The starting design is a nanobody that sits against a putative quinol monooxygenase from Phenylobacterium sp., touching its helices and strands with all three CDR loops. Structures and changes in binding alike come from computation, not measurement.

Target: MAVIGLAVLLPSAEGRDAVMKALRDAVPKFHAEAGCELYALHESGDEIVIIEKFTDTASLDLHASGEALKAMRRAMKGLVEVKRSEVLNPLPIGGDAGVL

Starting nanobody: QVQLVESGGGLVQAGGSLRLSCAASGSVSLGYNVGWYRQAPGKQRELVAAIALYWFTKYADSVKGRFTLSRDNAKNTVYLQMNSLKPEDTAVYYCNVRSGGNYWGQGTQVTVSS

Structure prediction before any mutation:
């Protein structure tokens, strides 16, 4: 069963450029990981909103333990607040258009 | 359906250590939004330590440097190592998982005597 994730990040004013660089460096590597179906960045005001889709829990576990993620976290340490992070439960209304 | 089972609570003298465990059943990995909360008598439930998915671990200021949250994905288990315990750490400790839902364990009592 696919895993849908949401993360909302708030970089510090001083750390914003470094956080964006870390994401730009890491995200293409995430896309190359087995089972990564979507890893999409968005801005909302000062926040960065990430929507993720992985094939299954095992694929998310591989991502979570991977070297690309570890490197990204090291680059962001102390520069960003994770405002929200969670796995989402789909409520598929309206057929295919209501599902990621 | 997710079921959470806490263990490892008990009575310990101040300065002692305990390790709490939270094991999940079902298809949910505890490597996601998992945390420990506590509630002392007459107080509101408060965050102790939490993993925000795979991002960073957050600790309450009152436990920083003394408590360590860790996980064992092979066993689908999350641990809270509690060192240098103080009487004010006395509370019921709850495991919480937010993964497709909001799940709580029954709680485990930690009592720290002087």
């Amino acid at each position: 069963m696919a895993v849908i994730g949401l993360a909302v990040l708030l970089p510090s004013a001083e750390g914003r450029d470094a956080v964006m660089k870390a994401l730009r460096d890491a995200v293409p590597k995430f896309h190359a990981e087995a089972g990564c179906e979507l890893y999409a960045l968005h801005e909302s005001g000062d926040e960065i909103v990430i929507i993720e889709k992985f094939t299954d829990t095992a694929s998310l576990d591989l991502h979570a333990s991977g070297e690309a993620l570890k490197a990204m976290r090291r680059a962001m340490k102390g520069l960003v607040e994770v405002k929200r992070s969670e796995v989402l439960n789909p409520l598929p209304i309206g057929g295919d258009a209501g599902v990621l | 359906q997710v079921q959470l089972v806490e263990s490892g609570g008990g009575l310990v003298q101040a300065g002692g250590s305990l390790r709490l465990s939270c094991a999940a059943s079902g298809s949910v990995s505890l490597g996601y939004n998992v945390g420990w909360y506590r509630q002392a008598p007459g107080k509101q439930r408060e965050l102790v330590a939490a993993i925000a998915l795979y991002w960073f671990t957050k600790y309450a200021d009152s436990v920083k440097g003394r408590f360590t949250l860790s996980r064992d994905n092979a066993k689908n288990t999350v641990y809270l190592q509690m060192n240098s315990l103080k009487p004010e750490d006395t509370a019921v400790y709850y495991c919480n998982v937010r993964s497709g839902g909001n799940y709580w364990g029954q709680g485990t009592q930690v009592t720290v005597s002087s």

Numbering is sequential along each chain, not by an antibody scheme. In CDR1, Tyr32 rests on the target's Thr57, Leu60 and Val87, and Asn33 hydrogen-bonds to the target's Ser85 backbone. In CDR2, Tyr54 hydrogen-bonds to the target's Tyr39 and Glu52, while Trp55 and Phe56 cover largely hydrophobic surface. In CDR3, Arg98 forms a salt bridge with the target's Glu86, and Gly100 bonds backbone to backbone with the target's Val87.

Substitutions are always in the nanobody, and each mutant is built on and compared with the incumbent, the best design so far.

## Charges across the loops

What happens with aspartate in place of Ser29 and Ser99, arginine in place of Tyr54 and asparagine in place of Gly100? The combination is predicted to be damaging. Both serines only graze the target, but Tyr54 lies against its Leu60, His63, Ala64 and Leu69, which may suit a ring better than a charge. The mutant has no reliable pose, so that remains an inference.

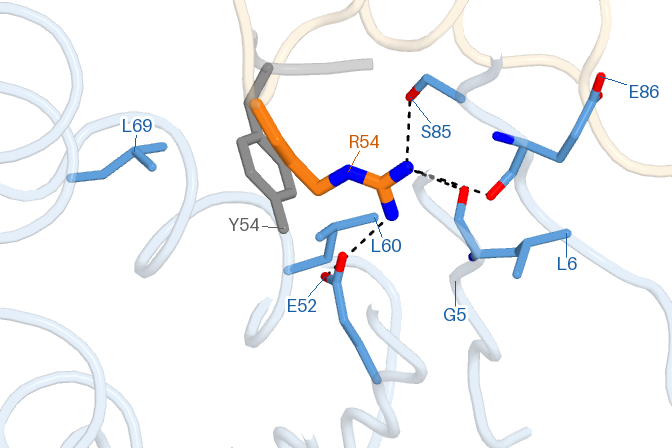
Arginine in place of Tyr54 near the target's Glu52, Leu60 and Leu69, with the old side chain gray, the new one orange and target residues blue. In every panel, a dashed line is a polar contact in that particular model; the text goes by what most predictions agree on, which may be fewer bonds.

## A ring at position 53

How does phenylalanine fare in place of Leu53 in CDR2? It is predicted to be advantageous, and this mutant becomes the incumbent. Leucine only brushes the target's Leu60 and Val87, whereas the ring settles onto both. That hydrophobic contact seems to outweigh the cost next door, where Tyr54 loses its bond to the target's Tyr39 and its packing against Glu52.

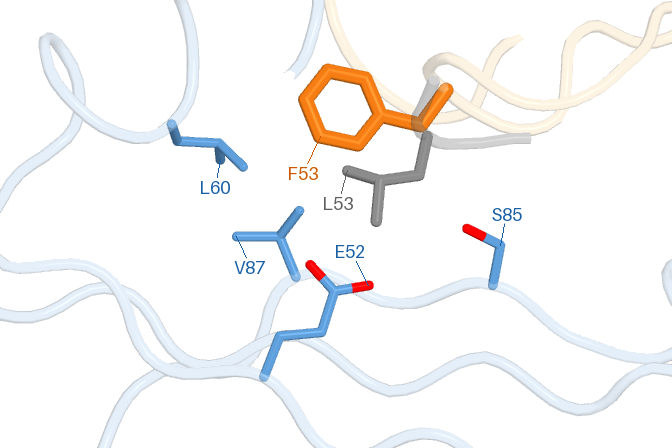
Phenylalanine in place of Leu53, with the target's Glu52, Leu60, Ser85 and Val87.

## Asn33 and the CDR2 rings

What about glutamine in place of Asn33, isoleucine in place of Phe53, phenylalanine in place of Tyr54 and leucine in place of Phe56? Together they are predicted to be severely damaging, and no dependable pose emerges. Smaller aliphatic side chains may cover less of the target than the rings do, and the longer glutamine may miss its Ser85 backbone.

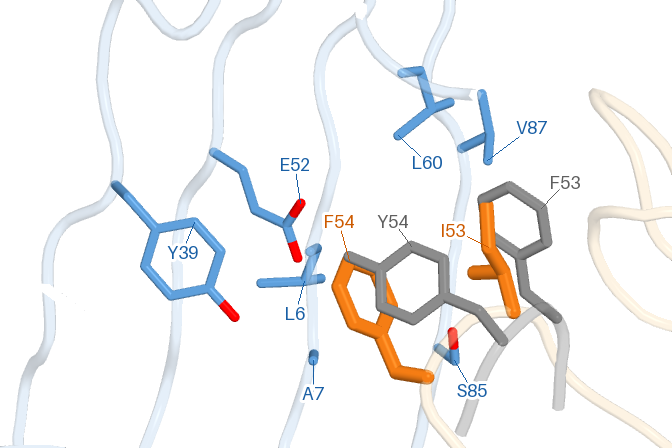
Phenylalanine in place of Tyr54 and isoleucine in place of Phe53, laid onto the earlier pose near the target's Glu52, Leu60 and Val87.

## The hydroxyl of Tyr54

Can phenylalanine serve in place of Tyr54 on its own? The prediction is that it is damaging. In the incumbent, tyrosine leans on the target's Leu60 and Ala64 and makes a backbone hydrogen bond to its Arg73. Phenylalanine could in principle do the same, so these contacts do not explain the result, and the mutant's pose is too uncertain to help.

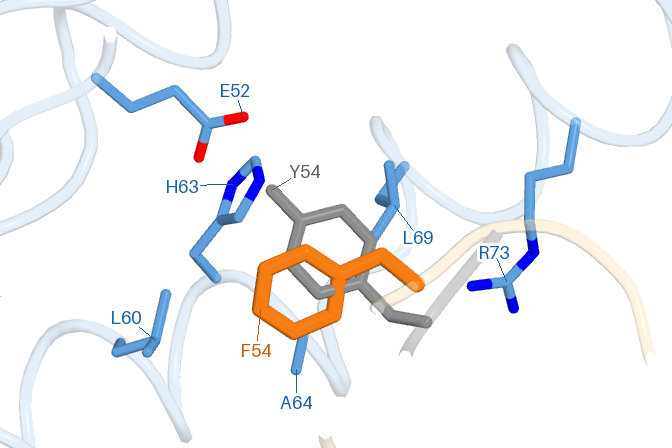
Phenylalanine in place of Tyr54, among the target's Glu52, Leu60, Ala64 and Arg73.

## Positions 32 and 56

What follows from phenylalanine in place of Tyr32 and methionine in place of Phe56? This pair is predicted to be highly damaging, leaving no trustworthy pose. Tyr32 now rests on the target's Val87, and Phe56 on its Arg73, Met76, Lys77, Val80 and Val82. Flexible methionine may fill that broad patch poorly, though the missing hydroxyl could also matter.

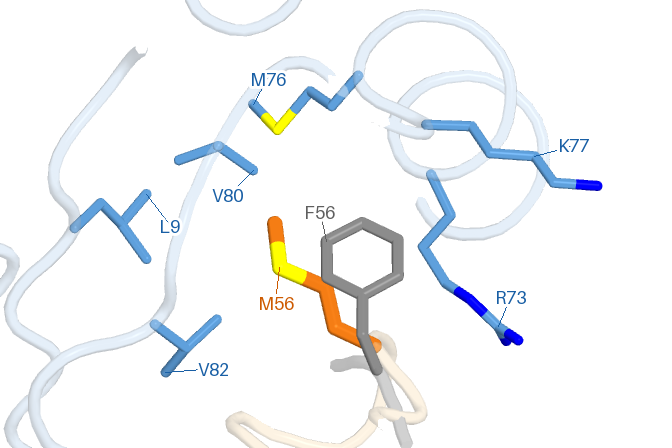
Methionine in place of Phe56, beside the target's Arg73, Met76, Lys77, Val80 and Val82.

## The CDR3 salt bridge

Does lysine work in place of Arg98? It is predicted to be damaging, despite keeping the charge. Arginine pairs with the target's Glu86, and its longer reach and flat guanidinium group may be what that bridge needs. The lysine mutant cannot be placed reliably enough to check.

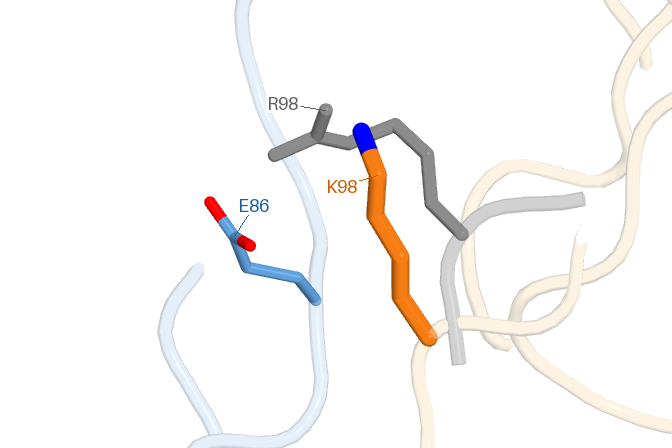
Lysine in place of Arg98, with the target's Glu86.

## Serine and alanine

How do serine in place of Phe56 and alanine in place of Gly100 compare? The mutant is predicted to be damaging, and its pose is unresolved. Gly100 only skims the target's Val87 and Asn89 at this stage. The likelier cost is at position 56, where small, polar serine can hardly cover the target's Met76, Val80 and Val82.

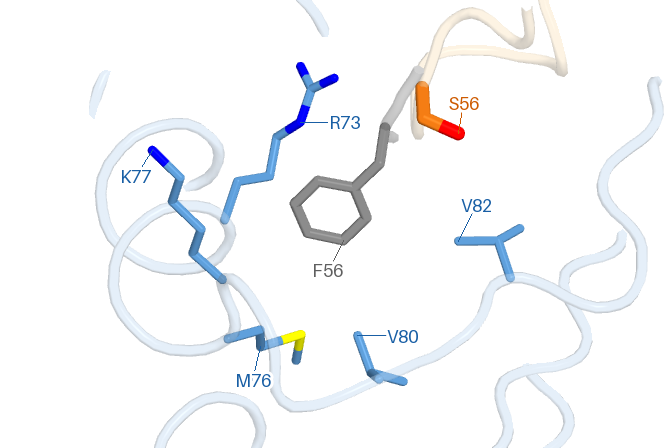
Serine in place of Phe56, near the target's Met76, Val80 and Val82.

## Neighbors in CDR1

What comes of phenylalanine in place of Tyr32 with aspartate in place of Asn33? The predicted effect is damaging, again without a firm pose. Asparagine can donate a hydrogen bond to the target's Ser85 backbone, whereas aspartate cannot and brings negative charge near the target's Glu86. The Tyr32 substitution may contribute too.

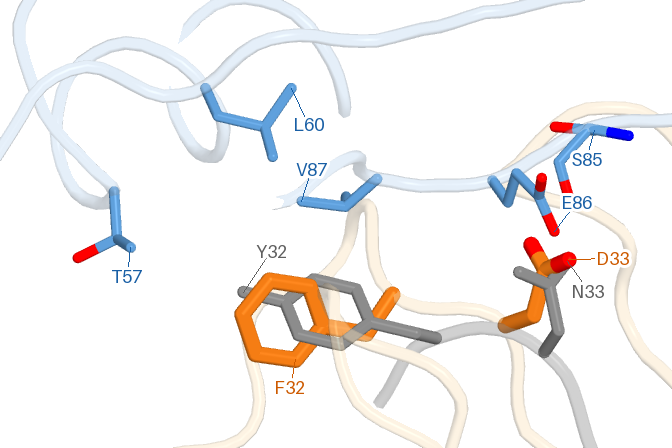
Phenylalanine in place of Tyr32 and aspartate in place of Asn33, near the target's Ser85, Glu86 and Val87.

## Polar and aromatic positions together

What of arginine in place of Asn33, isoleucine in place of Phe53, phenylalanine in place of Tyr54 and threonine in place of Lys58? The set is predicted to be severely damaging, with no credible pose. Threonine cannot keep Lys58's salt bridge to the target's Glu81. The bond to its Ser85 and the packing on its Leu60 and Val87 are also at risk, so blame cannot be assigned.

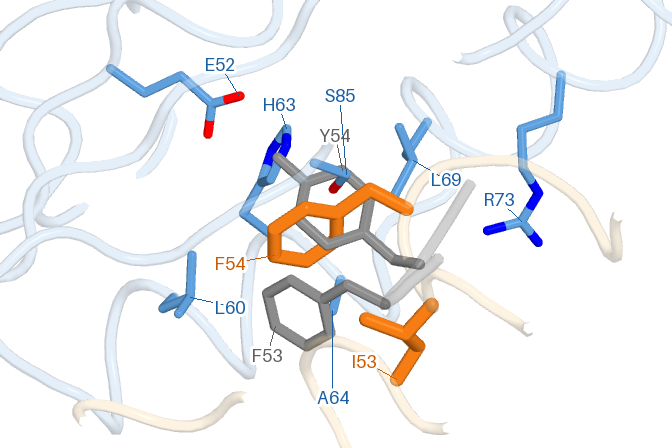
Phenylalanine in place of Tyr54 and isoleucine in place of Phe53, near the target's Leu60, Ala64 and Ser85.

## Reshuffling the aromatics

How does the design respond to phenylalanine in place of Tyr32, tyrosine in place of Phe53, and isoleucine in place of Tyr54 and Phe56? These substitutions are predicted to be very damaging. The original rings lie on the target's Leu60, Ala64, Val80, Val82 and Val87, and short, branched isoleucine may not span the same surface. The mutant finds no settled pose to confirm this.

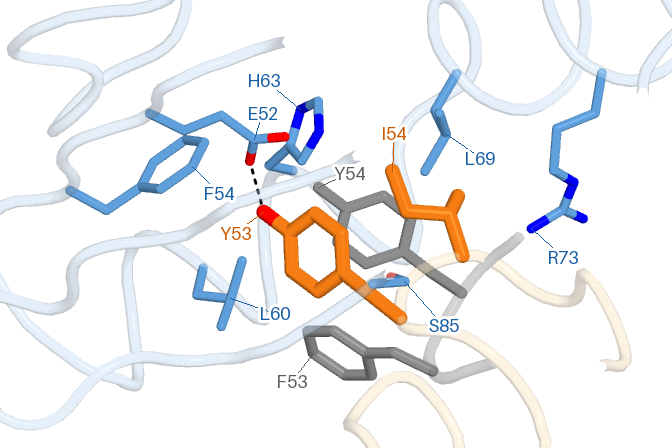
Tyrosine in place of Phe53 and isoleucine in place of Tyr54, near the target's Glu52, Leu60 and Leu69.

## Leucines and charged positions

What about leucine in place of Ala52 and Phe53, asparagine in place of Lys58 and tyrosine in place of Arg98? This mutant is predicted to be damaging, and its placement is uncertain. Ala52 has little contact to lose, but the other changes undo the earlier gain at position 53 and remove the charges paired with the target's Glu81 and Glu86.

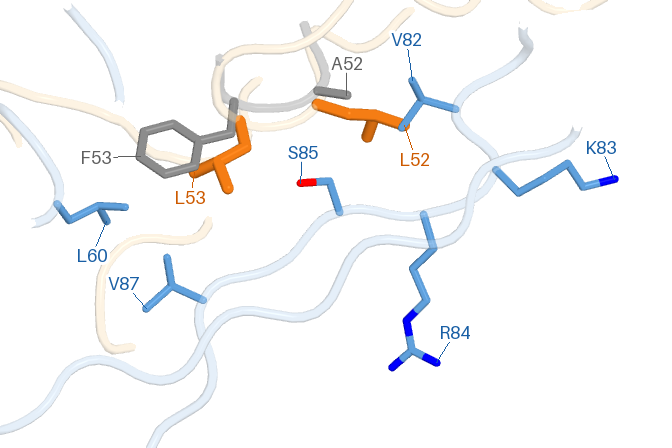
Leucine in place of Phe53 and Ala52, near the target's Leu60, Val82, Ser85 and Val87.

## A hydroxyl at position 56

Can tyrosine stand in place of Phe56? On this incumbent it is predicted to be damaging. The ring sits against the target's Met76, Val80 and Val82, where an added hydroxyl might lack room or a partner. No reliable pose is available to test the idea.

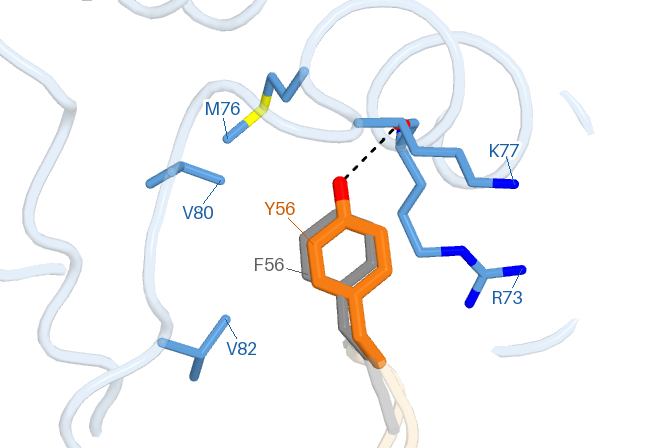
Tyrosine in place of Phe56, with the target's Arg73, Met76, Lys77, Val80 and Val82.

## More bulk at positions 32 and 52

What do tryptophan in place of Tyr32 and leucine in place of Ala52 bring? The pair is predicted to be advantageous and is carried forward. The pose shifts: where tyrosine touched the target's Val87, tryptophan lies on its Gly5, Glu52 and Leu60 and hydrogen-bonds to its Ser85. Leu52, like alanine, only grazes the target's Val82 and Ser85.

Phe53 leaves the target's Leu60 and Val87 for its hydrophobic Ala7, Leu9 and Val82, while Trp55 gives up the target's Ala7. The gain may come from this rearrangement as a whole.

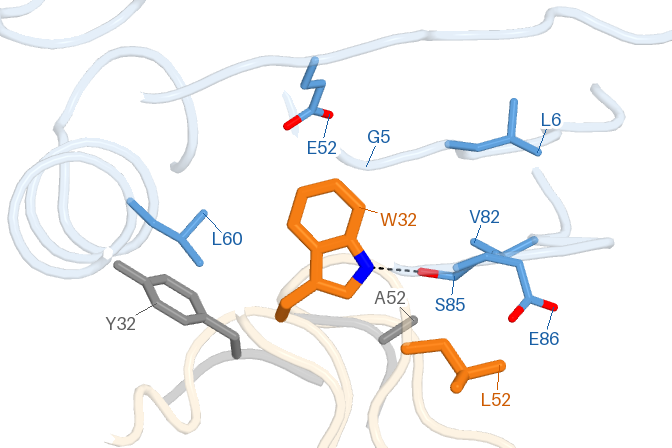
Tryptophan in place of Tyr32 and leucine in place of Ala52, with the old binder laid onto the new pose near the target's Gly5, Glu52, Leu60 and Ser85.

## Changes across CDR1 and CDR2

What happens with leucine in place of Gly31, tyrosine in place of Trp32, tyrosine in place of Phe56 and isoleucine in place of Thr57? The combination is predicted to be strongly advantageous and becomes the incumbent. Glycine hardly reaches the target's Ala64, but leucine covers both it and Leu60. Tyr32 keeps tryptophan's packing partners, adds the target's Glu86 and Val87, and hydrogen-bonds to its Glu52 and, through the backbone, its Ser85.

Tyr56 extends phenylalanine's contact with the target's Val82 to Glu81; the ring's changed surroundings may be why tyrosine now fits. Position 57 makes no steady contact before or after. Elsewhere, Leu52 meets the target's Val82, Phe53 reaches its Met72 and Gly100 regains the bond to its Val87, while Asn33's bond and Trp55's contact with the target's Leu69 drop away. No single substitution can claim the gain.

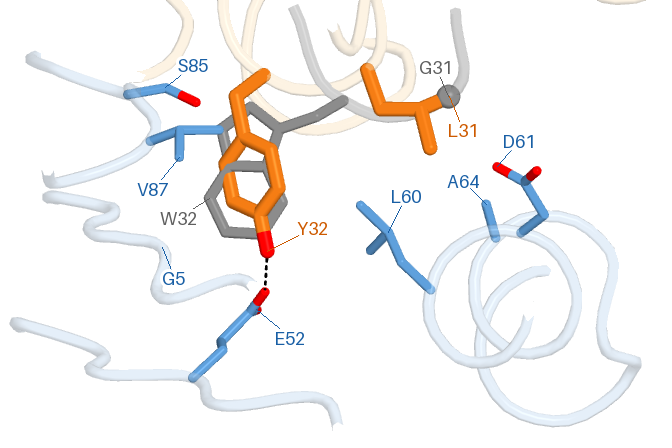
Tyrosine in place of Trp32 and leucine in place of Gly31, near the target's Glu52, Leu60, Ala64 and Ser85.

## An acid in CDR3

Is there room for glutamate in place of Gly100? The substitution is predicted to be damaging. Glycine's backbone bond to the target's Val87 disappears, and glutamate merely brushes that residue and the target's Val3 and Thr57. CDR1 gains contacts with the target's Asp61 and recovers Asn33's bond, but Leu31 leaves the target's Leu60 and Tyr32 loses its bond to Ser85. Glycine's flexibility may be what lets the backbones pair.

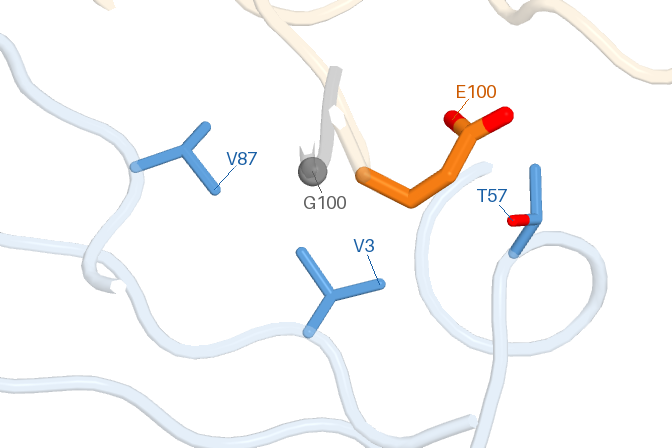
Glutamate in place of Gly100, with the old binder laid onto the new pose beside the target's Val3, Thr57 and Val87.

## Small and branched side chains

How about threonine in place of Ser29 and Ser99, valine in place of Tyr54 and alanine in place of Gly100? The prediction is that they are severely damaging. The threonines stay as peripheral as the serines. Valine keeps only the target's Ala64, forfeiting tyrosine's bond to Glu52 and its packing on Leu60, His63 and Leu69. Alanine loses the backbone bond to the target's Val87. These losses probably outweigh new packing by Asn33, Phe53 and Trp55.

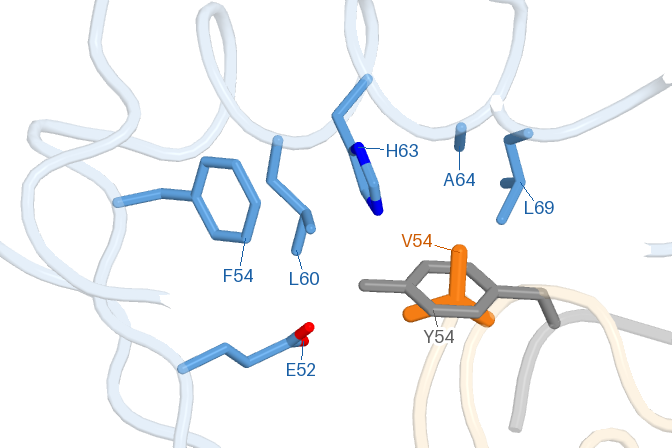
Valine in place of Tyr54, among the target's Glu52, Leu60, His63, Ala64 and Leu69.

## What this target wants

The best design overall carries Leu31, Leu52, Phe53, Tyr56 and Ile57, with Tyr32 restored. It has a confidently modelled interface and is predicted to bind far better than the start.

Final nanobody: QVQLVESGGGLVQAGGSLRLSCAASGSVSLLYNVGWYRQAPGKQRELVAAILFYWYIKYADSVKGRFTLSRDNAKNTVYLQMNSLKPEDTAVYYCNVRSGGNYWGQGTQVTVSS

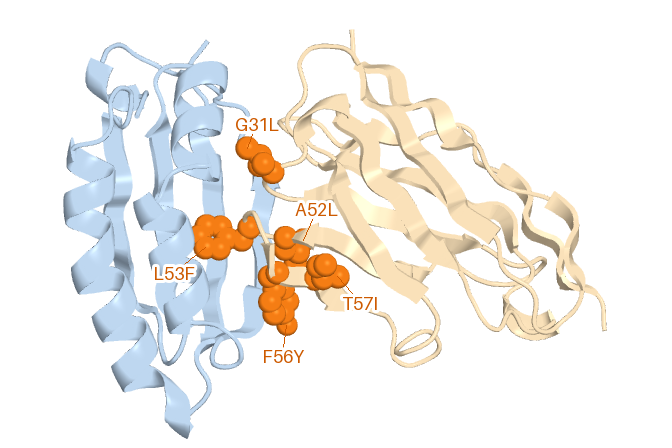
The final complex, with the target pale blue, the binder pale orange and side chains that differ from the start as orange spheres.

The predictions favor an aromatic core edged by hydrophobic side chains. Phe53 covers the target's Ala7, Leu9, Ile50, Met72 and Val82. Tyr32 and Tyr54 both lie on the target's Leu60 and offer hydroxyls to its Glu52. Around them, Leu31 covers the target's Leu60 and Ala64, Leu52 and Tyr56 meet its Val82, and Trp55 rests on its Arg73.

Along the target's strand from Ser85 to Val87, the predictions favor precise polar partners: backbone bonds from Tyr32 and Phe53 to Ser85, arginine at position 98 for Glu86, and glycine at position 100 for Val87. Asn33's bond to the target's Ser85 appears in the final model but comes and goes.

They disfavor replacing Tyr54, even with phenylalanine, trading Arg98 for lysine, or giving position 100 a side chain. Mutants that swap the CDR2 rings for non-aromatic side chains also fare poorly, though always alongside other changes. The choice of ring at position 56 appears to depend on the pose and its neighbors.